# Tuning a nanobody against a carrier domain

The target is a carrier domain-containing protein from the Terrabacteria group, and the sequence used here may be just one domain of it.

Target sequence: MTTINEDVFKIVAQVAKKKSEDLNLETRLAEDLMLKSMSKIELAALLENKFNITISNFEIRLPKNIKEIIELVQSKIK

The binding site is a mostly helical surface in the target's C-terminal portion. The binder is a nanobody (VHH) of 114 residues.

Starting sequence: QVQLVESGGGLVQAGGSLRLSCAASGSISSYLLMGWYRQAPGKQRELVAAILLSGSTYYADSVKGRFTLSRDNAKNTVYLQMNSLKPEDTAVYYCNVGNGGAYWGQGTQVTVSS

Numbering runs sequentially along each chain and follows no antibody scheme. Target residues are always labelled as such, and all others belong to the nanobody. Every structure and effect described here is computed, and none has been confirmed by experiment.

At the start, Leu47, Ala50, Leu52 and Tyr58 cover a hydrophobic patch formed by target Phe58, Leu62, Pro63 and Leu72. Leu53, Ser54 and Ser56 in CDR2 supply hydrogen bonds to an acidic pair, target Glu68 and Glu71, while Leu32 in CDR1 lies against target Glu71, Gln74 and Ser75. Each mutant is built on the best design so far, called the current lead.

## CDR2 at the hydrophobic patch and the acidic pair

The first mutant is p.Tyr58Pro/p.Gly98Gln. Tyr58 rests on target Phe58, Arg61 and Leu62, and Gly98 in CDR3 grazes target Ser75. Relative to the current lead, this mutant is predicted to bind far worse, and no reliable bound arrangement emerges. Proline removes a broad aromatic surface and constrains the backbone, which could explain the loss, but either edit may be responsible.

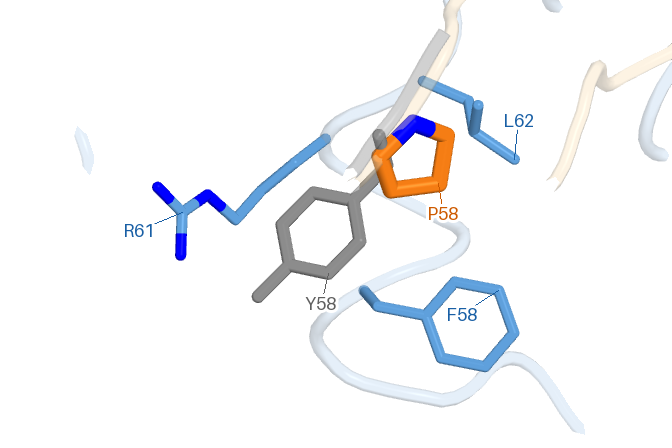
The p.Tyr58Pro edit is overlaid on the earlier pose beside target Phe58, Arg61 and Leu62, with the old side chain gray, the new one orange and target residues blue. Dashes in these pictures mark polar contacts in a single prediction; the description keeps to bonds found in a majority of the models.

In p.Ser54Pro/p.Thr57Trp, both edits fall in CDR2. Ser54 lies against target Glu68 and hydrogen-bonds to target Glu71 through both backbone and side chain, whereas Thr57 only brushes target Leu62. The pair seems to hurt predicted binding severely, leaving the nanobody's placement uncertain. Proline has neither a backbone NH nor a hydroxyl to offer the glutamate, though the bulky tryptophan may also contribute.

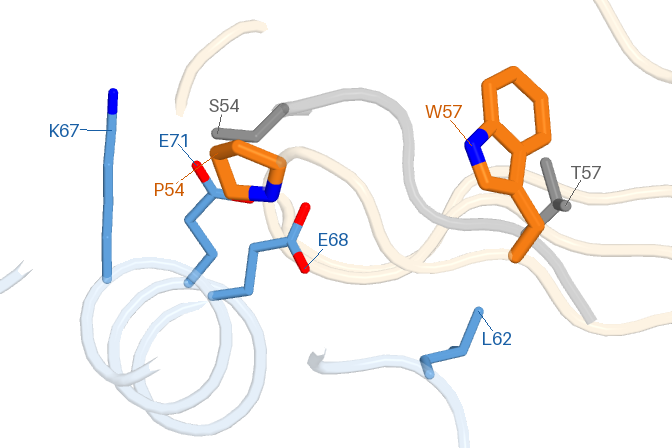
The p.Ser54Pro/p.Thr57Trp edits are overlaid on the earlier pose with target Leu62, Lys67, Glu68 and Glu71.

The edit p.Leu53Ile reshapes a residue whose backbone hydrogen-bonds to target Glu71. Given this edit, binding is expected to diminish. Ile53 leans on that glutamate without the bond. Ser54 gains a hydrogen bond to target Glu68, but Ser54 and Ser56 lose their backbone bonds to the acidic pair, and Leu52 loses contact with target Leu72. Branching so close to the backbone may distort the loop.

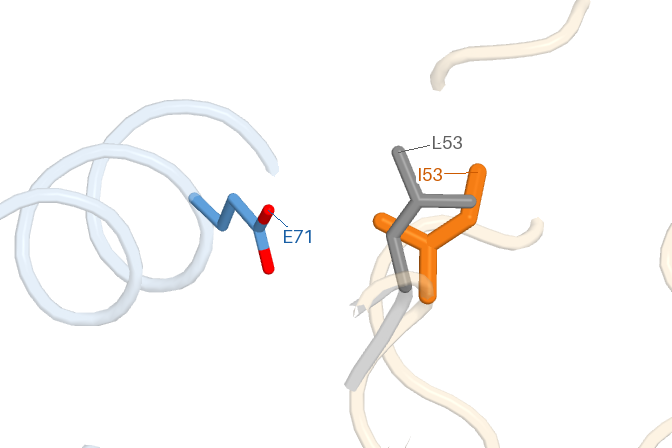
The p.Leu53Ile edit is shown beside target Glu71.

With p.Leu53Tyr, the same leucine, bonded through its backbone to target Glu71, becomes aromatic. The predicted binding outlook is positive, and this mutant becomes the current lead. Tyr53 keeps the bond. Elsewhere, Gly100 gains a backbone-to-backbone hydrogen bond with target Ser75, while Ser56 loses its backbone bond to target Glu68. The ring makes no clear new contact, so the benefit may come from a small shift in how the nanobody sits.

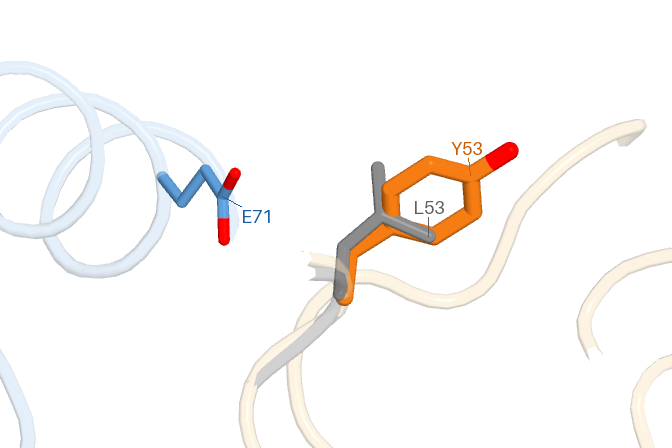
The p.Leu53Tyr edit is shown beside target Glu71.

## CDR3 and CDR2 along the target's C-terminal helix

The edit p.Gly98Met adds a long side chain where glycine only skims target Ser75. Relative to the current lead, which now carries Tyr53, the mutant is predicted to bind far worse. No dependable complex is found. There may be little room for a large nonpolar group here, or CDR3 may rely on glycine's backbone freedom.

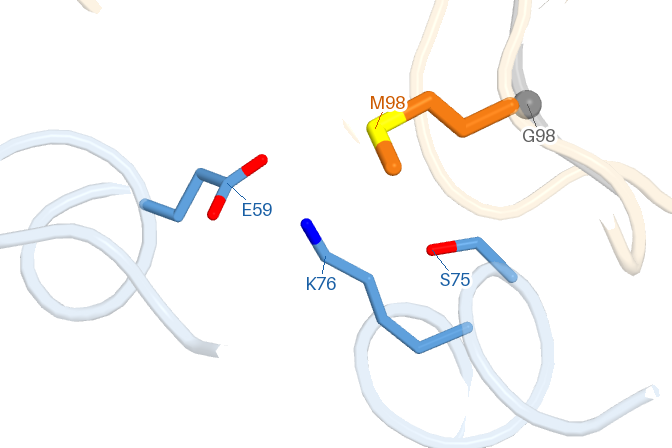
The p.Gly98Met edit is overlaid on the earlier pose with target Glu59, Ser75 and Lys76.

Next, p.Ser56Leu replaces a serine that touches target Lys64 and hydrogen-bonds to target Glu68. This seems to hurt modelled binding badly, and the nanobody has no well-defined position. A likely reason is that leucine removes the hydroxyl and pushes nonpolar bulk toward charged side chains.

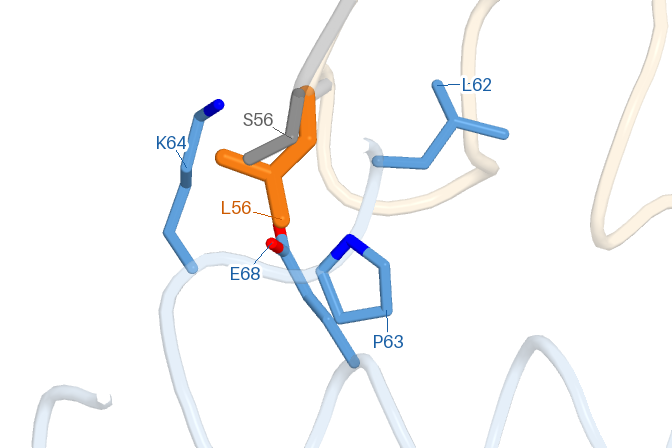
The p.Ser56Leu edit is overlaid on the earlier pose with target Leu62, Pro63, Lys64 and Glu68.

In CDR3, p.Asn99Leu alters a residue in marginal contact with target Gln74 and Ser75. Given this edit, much weaker binding is expected, and no trustworthy arrangement appears. Such faint contacts do not explain the loss, although asparagine may help shape the loop.

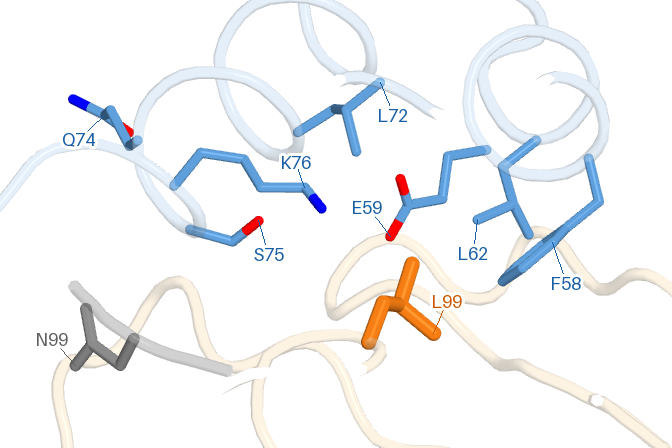
The p.Asn99Leu edit is overlaid on the earlier pose among target residues including Phe58, Glu59, Gln74 and Ser75.

## CDR1 and its neighbors

The mutant p.Ser29Tyr/p.Leu32Tyr places two aromatic rings in CDR1. Ser29 has no consistent partner, and Leu32 now rests on target Gln74 and Ser75. The computed outlook for binding is positive, and both edits join Tyr53 in the current lead.

Tyr29 reaches target Gln74, and Tyr32 spans target Glu71, Gln74 and Ser75. Tyr53 also settles against target Glu71, and Ser56 recovers its backbone bond to target Glu68, although the Gly100 bond disappears. Tyrosine plausibly suits this polar helix because its ring covers side-chain carbons while its hydroxyl can stay in water. Neither edit can be credited alone.

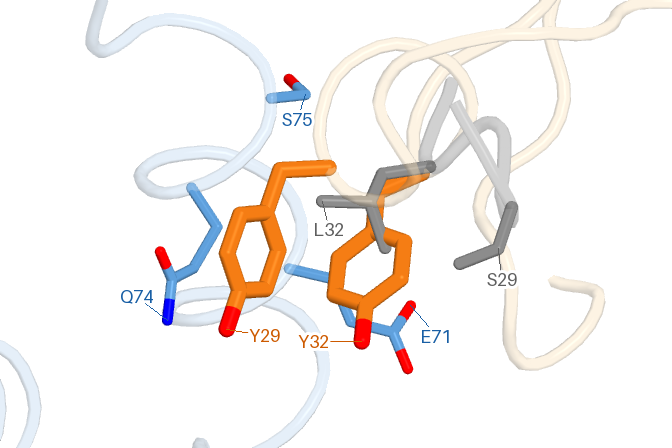
The p.Ser29Tyr/p.Leu32Tyr edits are shown with target Glu71, Gln74 and Ser75.

The pair p.Leu33Ile/p.Tyr53Thr changes Leu33, which lies against target Glu59, and Tyr53, which both touches and hydrogen-bonds to target Glu71. Relative to the current lead, predicted binding is far worse, with no credible placement. Both new residues branch next to the backbone, as Ile53 does in the earlier mutant, and may disturb their loops, but their effects cannot be separated.

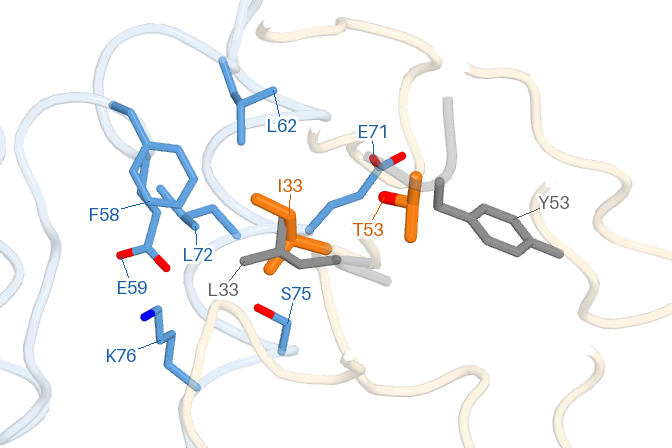
The p.Leu33Ile/p.Tyr53Thr edits are overlaid on the earlier pose among target residues including Phe58, Glu59, Leu62 and Glu71.

## The center of the patch

The edit p.Leu52Gln changes a CDR2 residue nestled among target Leu62, Pro63, Glu68, Glu71 and Leu72. It seems to hurt predicted binding greatly, and the complex is too uncertain to assign contacts. Glutamine is similar in size to leucine, so the likely cost is burying a polar amide against nonpolar atoms.

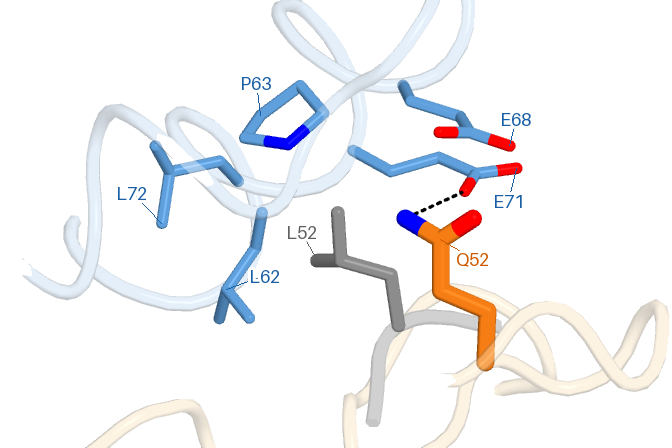
The p.Leu52Gln edit is shown among target Leu62, Pro63, Glu68, Glu71 and Leu72.

In p.Leu52Ser/p.Gly98Ser, serine replaces both that central leucine and the glycine, which now grazes target Ser75 and Lys76. Given these edits, binding is expected to fall sharply. No reliable pose results. Ser52 would probably leave the patch poorly covered, though Ser98 may carry its own penalty.

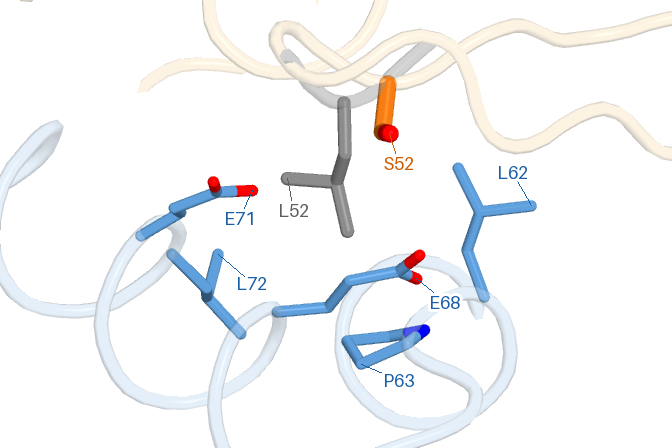
The p.Leu52Ser edit is shown among target Leu62, Pro63, Glu68, Glu71 and Leu72.

## Side-chain shape in CDR1 and CDR2

The mutant p.Tyr29Arg/p.Tyr53His exchanges the tyrosines resting on target Gln74 and Glu71, respectively. Its predicted binding outlook is strongly negative. Arg29 hydrogen-bonds to the backbone of target Gln74 and Ile77, and Ser54 gains a bond to target Glu68, but His53 hardly reaches target Glu71. Tyr32 loses target Ser75, Leu52 loses target Pro63, and Ser56 loses its backbone bond to target Glu68. The new hydrogen bonds apparently cannot repay the looser fit.

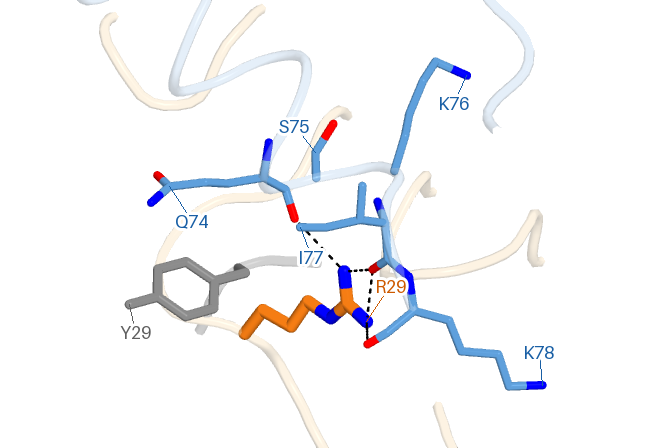
The p.Tyr29Arg edit is shown with target Gln74, Ser75, Lys76, Ile77 and Lys78.

The edit p.Ser56Thr adds a methyl group to a residue whose backbone and hydroxyl both bond to target Glu68. Relative to the current lead, the mutant is predicted to bind far worse, and its position is unresolved. Since threonine retains a hydroxyl, this site probably depends on serine's small, unbranched shape too.

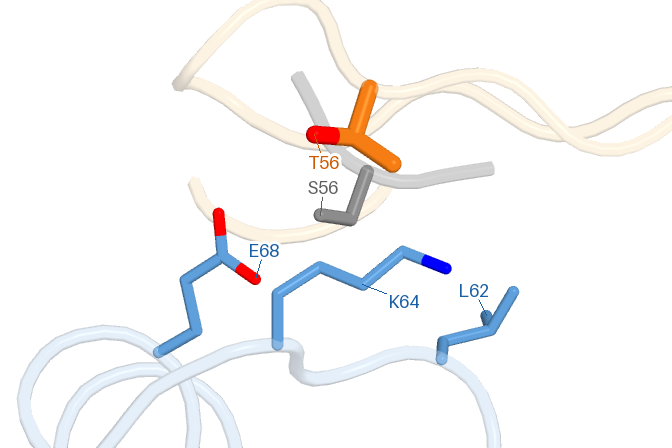
The p.Ser56Thr edit is shown with target Leu62, Lys64 and Glu68.

With p.Ser30Asn/p.Leu52Val, one edit affects a CDR1 serine that brushes target Ser75, and the other shortens the leucine contacting target Leu62, Pro63, Leu72 and the acidic pair. Together they seem to hurt computed binding severely, and no convincing complex forms. Valine may be too short to fill the site despite being hydrophobic, but an effect of Asn30 cannot be excluded.

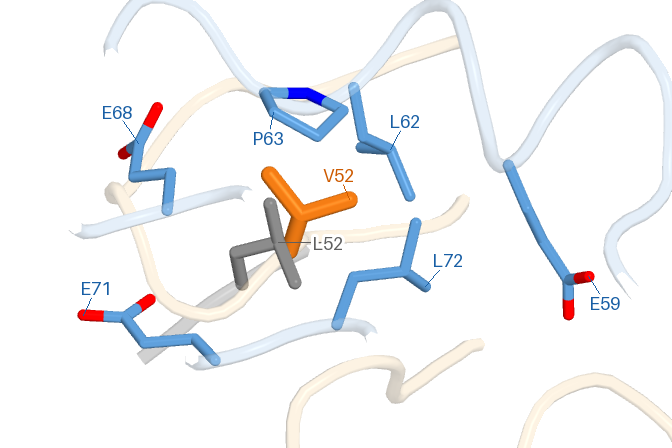
The p.Leu52Val edit is overlaid on the earlier pose with target Glu59, Leu62, Pro63, Glu68, Glu71 and Leu72.

## Small residues in CDR3 and CDR2

The edit p.Gly98Phe puts a ring where glycine lightly touches target Ser75 and Lys76. Given this edit, greatly diminished binding is expected, and the nanobody cannot be placed with confidence. As with methionine, crowding or an altered loop shape is a reasonable explanation.

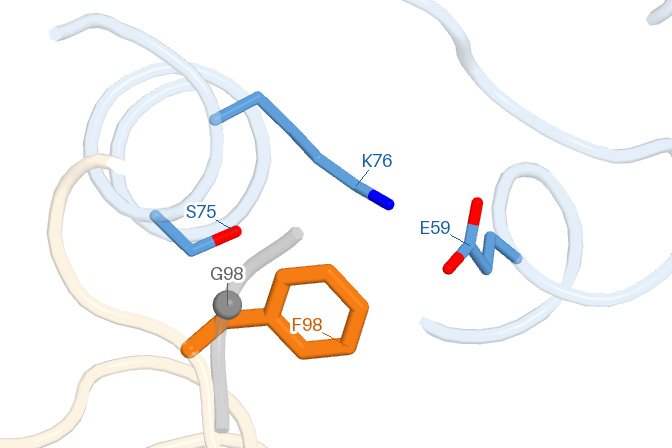
The p.Gly98Phe edit is shown with target Glu59, Ser75 and Lys76.

The mutant p.Tyr29Phe/p.Gly98Gln removes the hydroxyl from the tyrosine on target Gln74 and adds a polar side chain beside target Ser75 and Lys76. The modelled binding outlook is negative, though less so than for Met98 or Phe98. Gln98 hydrogen-bonds to target Lys76, while Phe29 has no lasting contact. Tyr31 now meets target Glu71 and Gln74, and Tyr37 meets target Phe58. However, Tyr32 leaves target Glu71 and Ser75, and Tyr53 loses its backbone bond. Glutamine can apparently be accommodated, but the two edits together seem to shift the interface unfavorably.

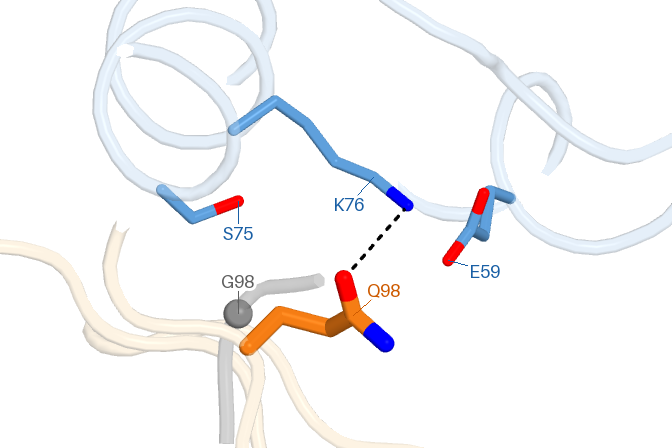
The p.Gly98Gln edit is shown with target Glu59, Ser75 and Lys76.

In CDR2, p.Gly55Arg introduces a positive charge at a glycine that just skims target Glu68. Relative to the current lead, predicted binding is about the same, and the edit is not kept. Arg55 makes equally slight contact and forms no salt bridge, probably because it points toward solvent.

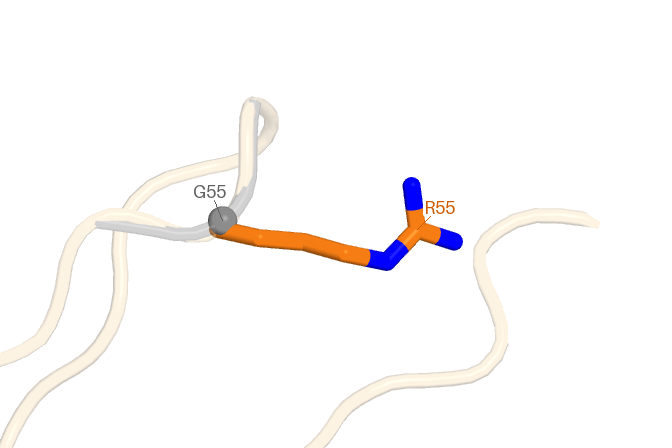
The p.Gly55Arg edit is shown with no target residue near enough to be drawn.

The pair p.Ser56Phe/p.Gly98His replaces the serine bonded to target Glu68 and the glycine beside target Ser75 and Lys76. It seems to hurt predicted binding heavily, leaving no dependable pose. Both positions respond poorly to larger residues in single mutants, so either ring could be the cause.

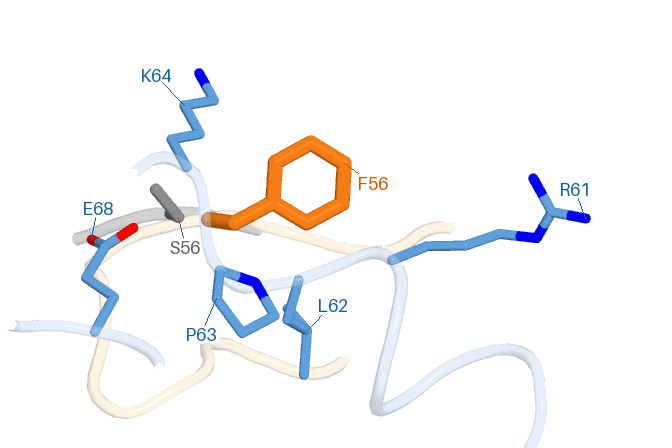
The p.Ser56Phe edit is overlaid on the earlier pose with target Arg61, Leu62, Pro63, Lys64 and Glu68.

## The whole interface

The best design is p.Ser29Tyr/p.Leu32Tyr/p.Leu53Tyr. It is predicted to bind far better than the starting nanobody, and its interface is modelled with confidence.

Final sequence: QVQLVESGGGLVQAGGSLRLSCAASGSIYSYYLMGWYRQAPGKQRELVAAILYSGSTYYADSVKGRFTLSRDNAKNTVYLQMNSLKPEDTAVYYCNVGNGGAYWGQGTQVTVSS

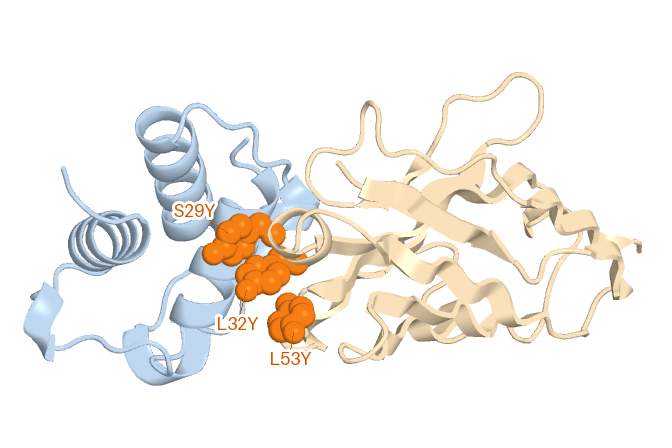
The final complex is shown with the target pale blue, the nanobody pale orange and the side chains that differ from the start as orange spheres.

The predictions favor a binder that covers the target's hydrophobic patch with Leu52, supported by Leu47, Ala50 and Tyr58 over target Phe58 and Leu62. Beside that patch, they favor a CDR2 loop that presents backbone NH groups and the small hydroxyls of Ser54 and Ser56 to target Glu68 and Glu71. Along the helix bearing target Glu71, Gln74 and Ser75, they favor tyrosine at position 53 and the tyrosine pair at 29 and 32.

They argue against a polar residue at 52, anything larger than serine at 56, isoleucine at 53, large nonpolar residues at 98 and leucine at 99. Paired edits also cast doubt on shortening residue 52 and on proline at 54 or 58. Position 55 accepts arginine without predicted gain, whereas Gly98 and Asn99 are best retained even though they scarcely touch the target.